Designing a minibinder against an archaeal exosome protein

The target is an exosome protein from an unclassified member of the Euryarchaeota, and the sequence used may be a single domain of it.

Target sequence: MGVHRLELRAHCSAIDDLAVIRNGIGKLVGEETTITEKVDKSWHGAPQTNFSLEITRKKDVRFVISQLGYECLSTLLKEDILSRIDERNVIHLRLSLAELCCGRIEISEPRKREPCIKLKIKLEVYPGQSVEDIAIECLQDAISSYEN

Its binding site includes strands bearing Arg9, His11, Lys38, Asp40, His92, Arg94, Lys118 and Lys120, a loop displaying Trp43, and a stretch from Pro110 to Arg113. The binder is an 87-residue protein with four helices.

Starting design: GEDYEETLNYLNELFAGEEDDGMDPYEQKAFVEEFRASEEARELLDEHLEIIEEEAAEIKDKNSEEYKRYKKAIKAFKEFRKKVNSQ

A model of the two together, with the target as the first chain:
Amino acid sequence: MGVHRLELRAHCSAIDDLAVIRNGIGKLVGEETTITEKVDKSWHGAPQTNFSLEITRKKDVRFVISQLGYECLSTLLKEDILSRIDERNVIHLRLSLAELCCGRIEISEPRKREPCIKLKIKLEVYPGQSVEDIAIECLQDAISSYEN
Amino acid sequence: GEDYEETLNYLNELFAGEEDDGMDPYEQKAFVEEFRASEEARELLDEHLEIIEEEAAEIKDKNSEEYKRYKKAIKAFKEFRKKVNSQ
Repeated sequence: MGVHRLELRAHCSAIDDLAVIRNGIGKLVGEETTITEKVDKSWHGAPQTNFSLEITRKKDVRFVISQLGYECLSTLLKEDILSRIDERNVIHLRLSLAELCCGRIEISEPRKREPCIKLKIKLEVYPGQSVEDIAIECLQDAISSYEN
Repeated sequence: GEDYEETLNYLNELFAGEEDDGMDPYEQKAFVEEFRASEEARELLDEHLEIIEEEAAEIKDKNSEEYKRYKKAIKAFKEFRKKVNSQ
């Protein structure tokens, strides 16, 4: 309930271990999800790989949200989630690429200025509903599996 | 200071991405507030824009991928500056 679709993107430099990153993304989004890889160039012209995917099944989107883990979900519930939601009802999350390579899911704060995996989660908000309430409900549903 | 230059360098990479949407709302709020609070930061932002505009002008092939990255980044930095300078 409350989610529509999810997009994931990650920009990886030439020195990144693509196999480790691909495996980390696969664990986060599920092995059945197709990951698109495209080579482009960084600001300095170095080759980089752009990972992207889209999930359109609500159950699979909820799986990804639950894969964020207790600590990330708890942090998001304590803060003002509305600050991460744009005018199109999309939650934006940035996950540390370095921590993913170590097998951890960690929300990346802007001041770290580090390479990130970007998640966009489109919420399903009907007229009369609060986007903030829907976002909180989705996070609470996800974290409940860790609290039982 | 050194933190502002680090942010500008980070934003170069963020804005240059072919399929990157730029800053997310949370990130935008954080950096806009940071740059609004400091005249030094705003001066460094102006200097940064001048440098990348000059570098872009020196690129001969206006259809190159390099030129396209510069144009995209310049547009994004101008939008960022507009938000930093607005009240």

Every structure and outcome described here is computed, and none is measured. Each step makes several mutations in the binder and compares the result with the parent sequence, the best design so far.

Problem: Step 1 makes Asp3Asn, Asn12Arg and Glu27Arg. Asp3 hydrogen-bonds through its backbone to target Arg113, Asn12 touches target Trp43, and Glu27 lies against target Arg94 and Pro110. What do these mutations do?

Solution: Computed binding goes down. Asn3 and Arg12 make no lasting contact. Arg27 hydrogen-bonds to the backbone of target Pro110 but brings positive charge beside target Arg94, a likely source of repulsion.

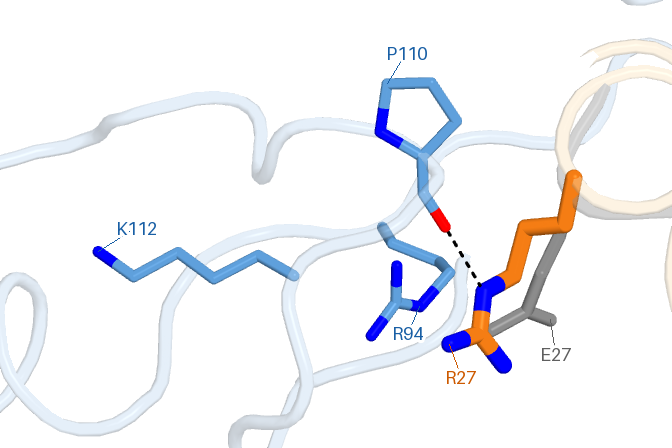
Glu27Arg near target Arg94, Pro110 and Lys112, with the old side chain gray, the new one orange and target residues blue. Only one of the repeated predictions is pictured each time, with dashes for its possible hydrogen bonds; the discussion ignores those that don't recur across predictions.

Problem: Step 2 makes Asp24Glu, Pro25Asp and Arg69Ser. Asp24 touches target His92, Pro25 rests on target Asp86 and His92, and Arg69 grazes the region around target Trp43. How does the design fare?

Solution: It is predicted to bind far worse and cannot be placed reliably on the target, so no contacts can be read. Aspartate followed by proline is a good way to start a helix, and replacing both may unsettle helix 2.

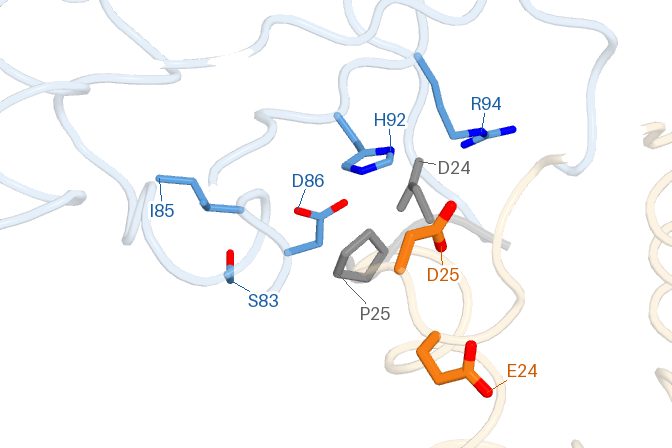
Asp24Glu and Pro25Asp, overlaid on the parent's pose, near target Asp86, His92 and Arg94.

Problem: Step 3 combines Asp3Asn and Asp24Glu with Phe31Leu. The aspartates meet target Arg113 and His92 respectively, and Phe31 lies on target Pro110. What follows?

Solution: Predicted binding is greatly reduced, again with no trustworthy placement. Asp24Glu is common to both collapses, which makes it a suspect, though losing an aromatic ring against the target's proline could also matter.

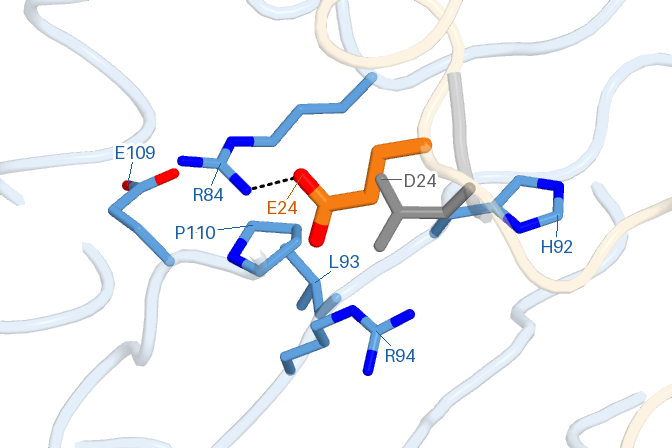
Asp24Glu near target Arg84, His92 and Arg94.

Problem: Step 4 makes Ala16Ile, Asp20Ser and Tyr26Arg. Ala16 touches target Trp43, Asp20 forms a salt bridge with target Lys118, and Tyr26 contacts target Ser83, Arg84, Glu109 and Pro110. Which way does the prediction move?

Solution: Predicted binding is essentially unchanged, and the parent stays. Ile16 still touches the tryptophan, while Ser20 gives up the salt bridge. Arg26 pairs with target Glu109 and hydrogen-bonds to Ser83 but sits near Arg84, so gains and losses may cancel.

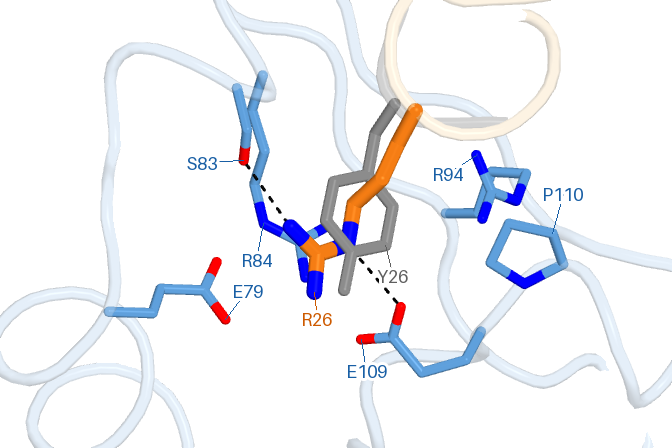
Tyr26Arg among target Ser83, Arg84, Glu109 and Pro110.

Problem: Step 5 makes Ala37Lys, Ala73Val and Lys83Ala. Of the old residues, only Ala73 has a steady partner, target Trp43. What is the effect?

Solution: The variant comes out ahead in the prediction and becomes the parent sequence, carrying all three mutations forward. Val73 keeps the contact, and its larger nonpolar side chain plausibly covers the tryptophan ring better. Binder Lys37 and Ala83 stay off the target but could help indirectly.

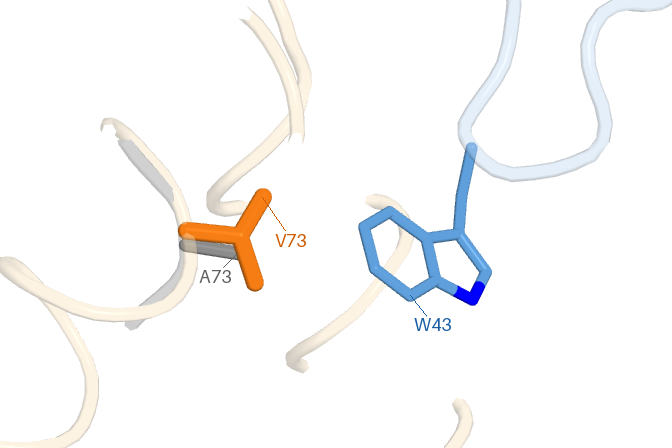
Ala73Val beside target Trp43.

Problem: Step 6 makes Glu6Arg, Glu18Asp and Arg69Leu. Glu6 touches target Arg113, and Glu18 lies near target Asp40. In this parent, Arg69 rests on target Trp43 and hydrogen-bonds to the backbone of Ser42. How does the variant compare?

Solution: The modelled interface deteriorates, although Asp18 finds a salt bridge with target Arg9. Arg6 puts like charge beside target Arg113, and Leu69 keeps the tryptophan contact but has no side-chain donor for the hydrogen bond. Either could outweigh the gain.

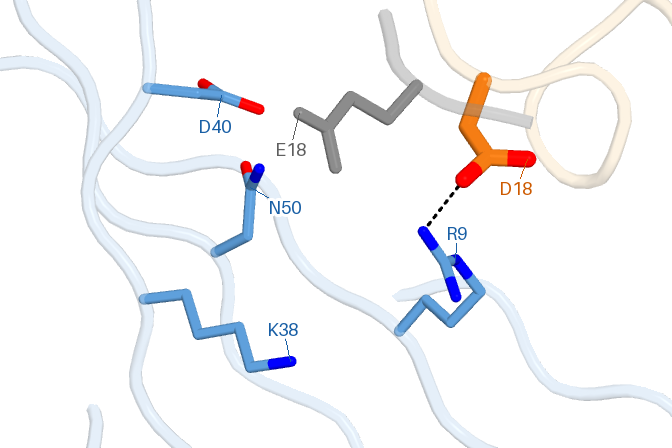
Glu18Asp near target Arg9, Lys38 and Asp40.

Problem: Step 7 makes Asn9Asp, Asn12Ala and Tyr70Lys. Asn9 has no steady partner, while Asn12 and Tyr70 both touch target Trp43. What happens?

Solution: Computed binding goes down. Asp9 remains unengaged, and Ala12 and Lys70 still reach the tryptophan, but binder Arg69 loses its bond to target Ser42. A flexible lysine may frame the tryptophan less well than a tyrosine ring.

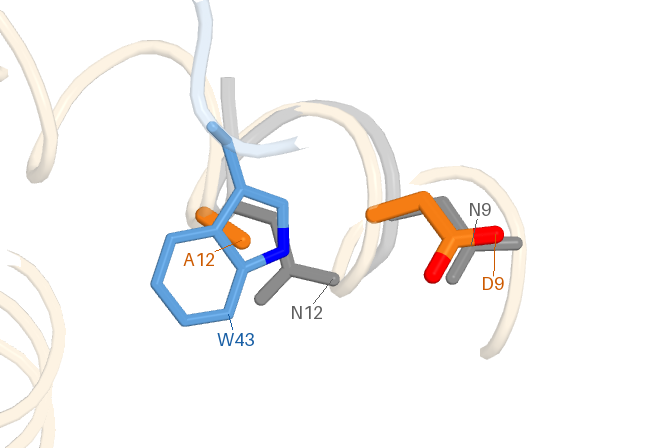
Asn12Ala and Asn9Asp, shown with target Trp43.

Problem: Step 8 makes Glu6Ala, Gly17Arg and Ala30Tyr. Glu6 lies against target Arg113, Gly17 grazes target His11, and Ala30 touches target Pro110. Where does this leave the design?

Solution: Predicted binding is improved, and all three mutations enter the parent sequence. Tyr30 spans target Pro110 and Arg111, both good partners for an aromatic face. Arg17 settles against target His11 despite nearby Lys118, while Ala6 only brushes Arg113. Binder Glu18 gains a backbone hydrogen bond to target His11, and Glu19 engages target Arg9 and Lys38. Broader coverage and a better seated loop may both contribute.

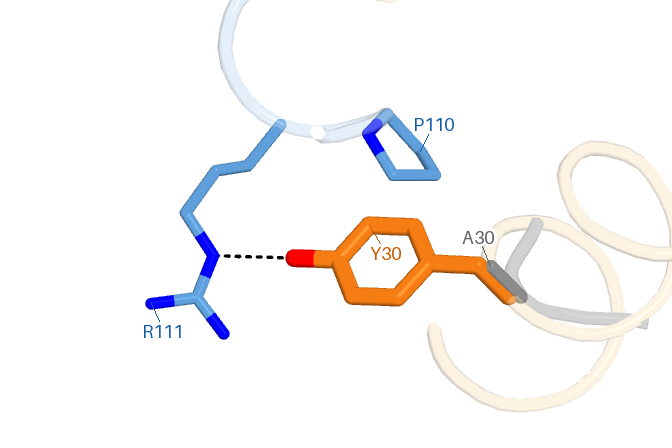
Ala30Tyr beside target Pro110 and Arg111.

Problem: Step 9 pairs Asn9Asp and Asn12Ala with Arg69Lys. Asn9 is free, Asn12 touches target Trp43, and Arg69 lies on that ring while bonding to the backbone of target Ser42 and Trp43. What is the result?

Solution: The prediction is about level, so the parent stays. Ala12 and Lys69 both touch the tryptophan, and the lysine bonds to the backbone of target Lys41, apparently standing in for arginine. Since the first two mutations seem tolerated here, Tyr70Lys is the likelier cause in step 7, though the parents differ.

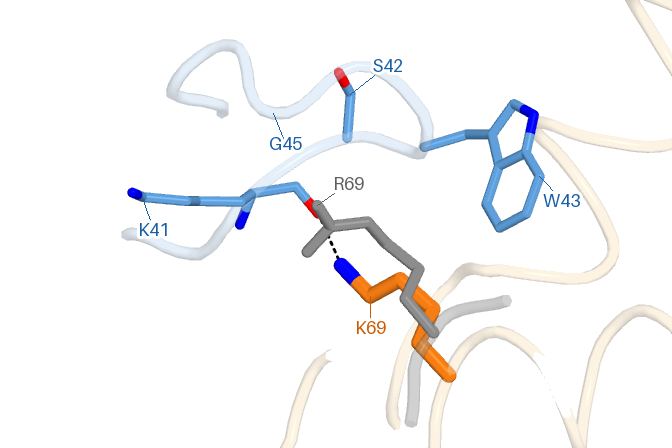
Arg69Lys near target Lys41, Ser42 and Trp43.

Problem: Step 10 makes Ala6Glu, Arg17Leu and Phe77Tyr. Ala6 brushes target Arg113, Arg17 lies on target His11 near Lys118, and Phe77 has no steady partner. What do they change?

Solution: The variant comes out behind in the prediction. Glu6 regains its contact, Leu17 still touches the histidine, and Tyr77 stays off the target. However, the bonds that binder Glu18 and Glu19 gained in step 8 disappear, suggesting that Arg17 helps position this loop.

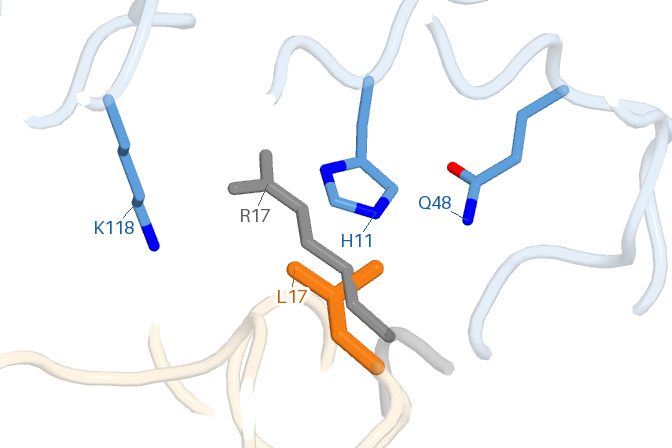
Arg17Leu near target His11, Gln48 and Lys118.

Problem: Step 11 makes Leu14Asn, Ala16Lys and Arg69Gln. Leu14 grazes target Lys118, Ala16 and Arg69 touch target Trp43, and Arg69 also bonds to the target backbone there. How does the interface respond?

Solution: Predicted binding is reduced. Asn14 only skims target Arg94. Lys16 and Gln69 both reach the tryptophan, and Gln69 hydrogen-bonds to it, but the bond to target Ser42 goes, as does binder Glu13's hold on Trp43. Helix 1 may sit less snugly.

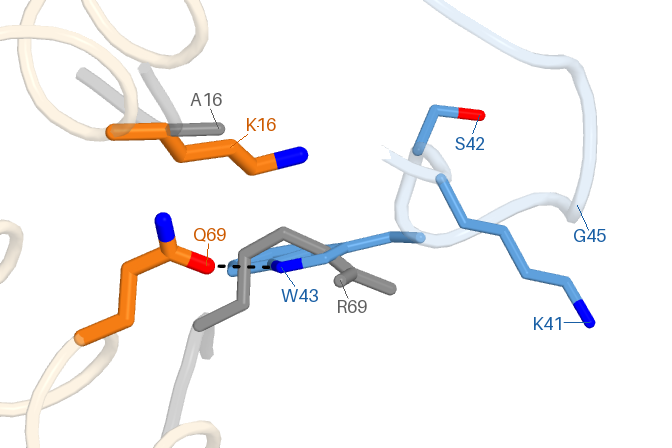
Arg69Gln and Ala16Lys around target Ser42 and Trp43.

Problem: Step 12 makes Glu2Asp, Tyr10Phe and Tyr30Leu. Glu2 has no steady partner, Tyr10 lies on target Arg113, and Tyr30 covers target Pro110 and Arg111. What does the prediction say?

Solution: The design is predicted to bind worse. Asp2 stays free, and Phe10 and Leu30 keep the same partners, though binder Glu18 loses its bond to target His11. The contacts explain little, but leucine may cover this patch less well than a flat ring.

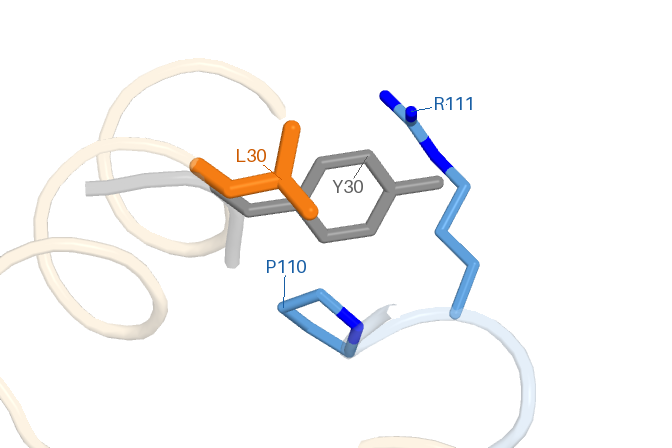
Tyr30Leu beside target Pro110 and Arg111.

Problem: Step 13 makes Ala16Ile, Tyr30Phe and Phe31Met. Ala16 touches target Trp43, Tyr30 covers target Pro110 and Arg111, and Phe31 lies on target Pro110 and Arg113. How do they fare together?

Solution: Computed binding goes down sharply. Phe30 keeps its partners, but Ile16 and Met31 only graze theirs. Ala16Ile was part of the neutral step 4, so suspicion leans toward losing the ring at binder position 31, as in step 3.

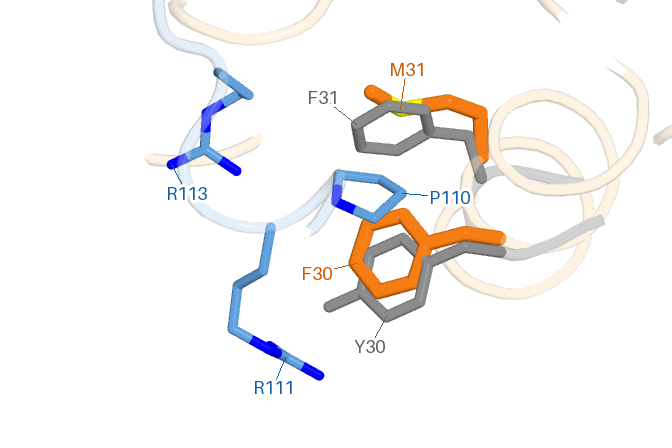
Tyr30Phe and Phe31Met near target Pro110, Arg111 and Arg113.

Problem: Step 14 makes Leu14Gly, Glu18Asp and Phe31Trp. Leu14 grazes target Lys118, Glu18 touches target Asp40 and bonds to His11, and Phe31 meets target Pro110 and Arg113. What comes of it?

Solution: The modelled interface deteriorates. Trp31 additionally reaches target Arg111, but Gly14 touches nothing steadily, and Asp18 loses the histidine bond while remaining near the like charge of target Asp40. Glycine may also weaken helix 1.

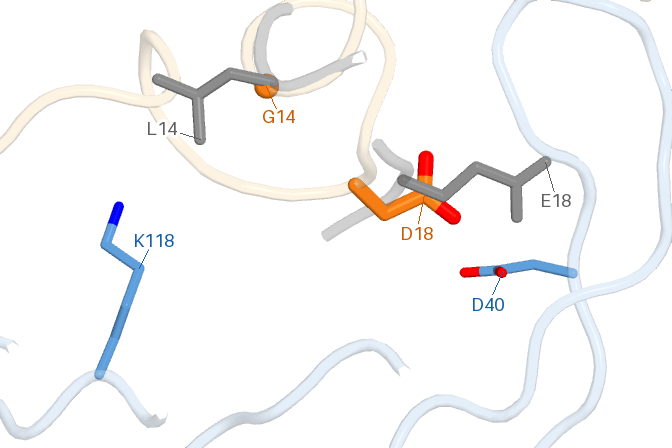
Glu18Asp and Leu14Gly, shown with target Asp40 and Lys118.

Problem: Step 15 makes Tyr10His, Tyr26Phe and Tyr30Trp. In that order, the tyrosines lie on target Arg113, on Arg84 and Pro110, and on Pro110 and Arg111. What does exchanging the rings do?

Solution: It leaves the variant behind in the prediction. Each ring keeps its partners, and Phe26 adds target Ser83, while binder Glu18 loses its bond to target His11. The contacts give no clear cause, though ring size or the tyrosine hydroxyls may matter.

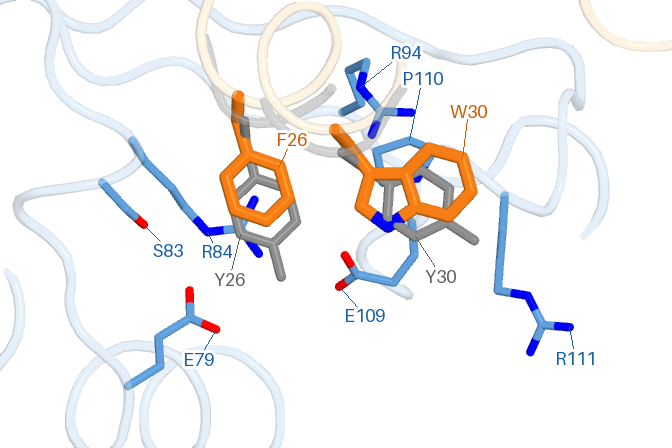
Tyr26Phe and Tyr30Trp near target Ser83, Arg84, Pro110 and Arg111.

Problem: Step 16 makes Glu19Gln, Pro25Val and Arg69Lys. Glu19 forms salt bridges with target Arg9 and Lys38, Pro25 rests on target Asp86 and His92, and Arg69 holds target Ser42 and Trp43. What is the outcome?

Solution: Predicted binding is reduced. Val25 adds contact with target Arg84 and a backbone bond to His92, and Lys69 still meets target Ser42 and Trp43. Neutral Gln19 keeps its backbone bond to target Arg9 but loses the salt bridges, a plausible cost.

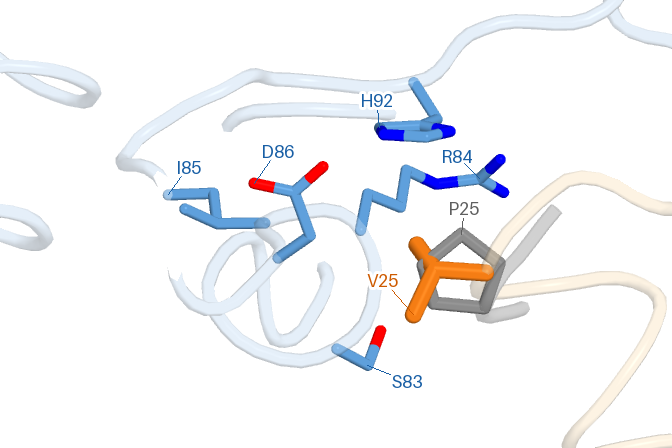
Pro25Val near target Arg84, Asp86 and His92.

Problem: Step 17 makes Ala6Phe, Tyr10Phe and Glu18Asp. Ala6 brushes target Arg113, Tyr10 lies against it, and Glu18 contacts target His11 and Asp40. How does this combination do?

Solution: The variant is predicted to bind worse. Both phenylalanines lie on target Arg113, and Phe10 also reaches Glu114. Asp18, however, disengages, and binder Glu19 loses its link to target Lys38. Every variant with Asp18 has fallen behind, hinting that the shorter side chain suits this loop less well.

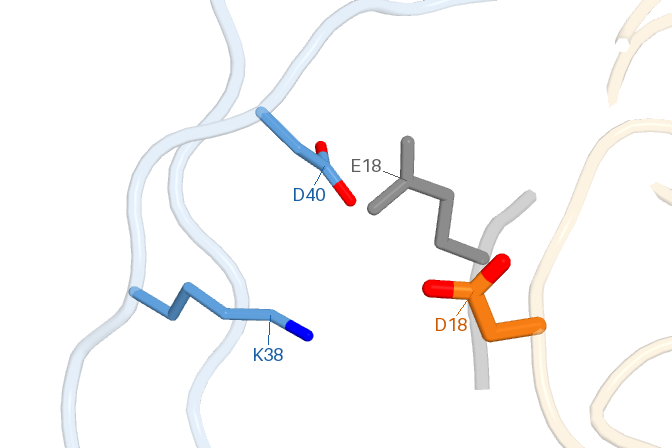
Glu18Asp, shown with target Lys38 and Asp40.

Problem: Step 18 makes Leu14Ala, Glu19Lys and Glu27Arg. Leu14 grazes target Lys118, Glu19 pairs with target Arg9 and Lys38, and Glu27 now pairs with target Arg94. What is their effect?

Solution: Computed binding goes down steeply. Ala14 has no steady contact, Lys19 only skims target Arg9, and Arg27 sits against the like charge of target Arg94. Reversing these charges probably turns attraction into repulsion, which new salt bridges from binder Glu18 do not offset.

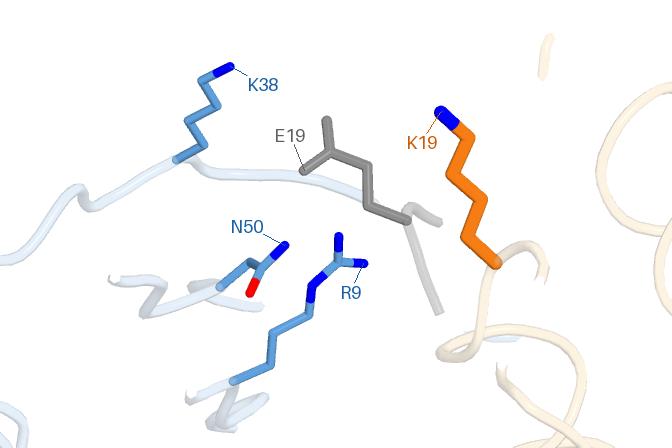
Glu19Lys near target Arg9, Lys38 and Asn50.

The best design is the one from step 8, carrying Glu6Ala, Gly17Arg, Ala30Tyr, Ala37Lys, Ala73Val and Lys83Ala. It is predicted to bind far better than the starting design, and its interface is modelled with confidence.

Final design: GEDYEATLNYLNELFAREEDDGMDPYEQKYFVEEFRKSEEARELLDEHLEIIEEEAAEIKDKNSEEYKRYKKVIKAFKEFRKAVNSQ

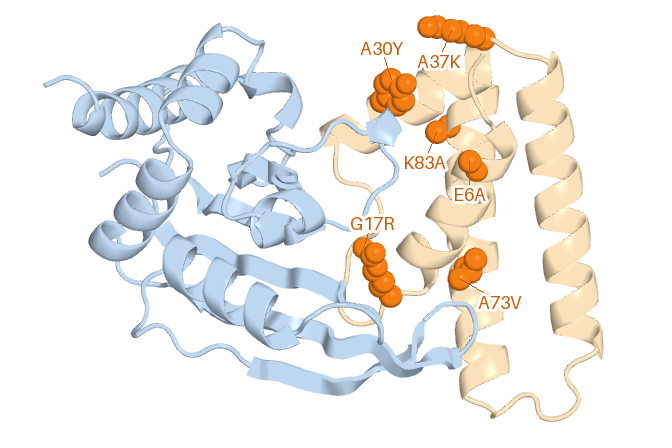
The whole final complex, with the target pale blue, the binder pale orange and side chains that differ from the start as orange spheres.

Because mutations came in groups, the advice for any single position is an inference. Around target Trp43, the predictions favor a close-fitting collar that includes binder Glu13, Ala16, Tyr70 and Val73, with a long side chain at position 69 that can hydrogen-bond to the target backbone. Along target Arg84, Pro110, Arg111 and Arg113, they favor aromatic rings, particularly binder Tyr30 and Phe31, supported by Tyr10 and Tyr26.

Across the target's basic strands, they favor acidic binder residues: Glu19 for Arg9 and Lys38, Asp21 for Lys120, and Asp24 and Glu27 for Arg94. Binder Arg17 is an exception, lying against target His11 with Glu18 beside it. The predictions argue against positive charge at binder positions 6, 19 and 27, shortening Leu14 or Glu18, removing the ring at position 31, and disturbing Asp24 and Pro25 at the start of helix 2.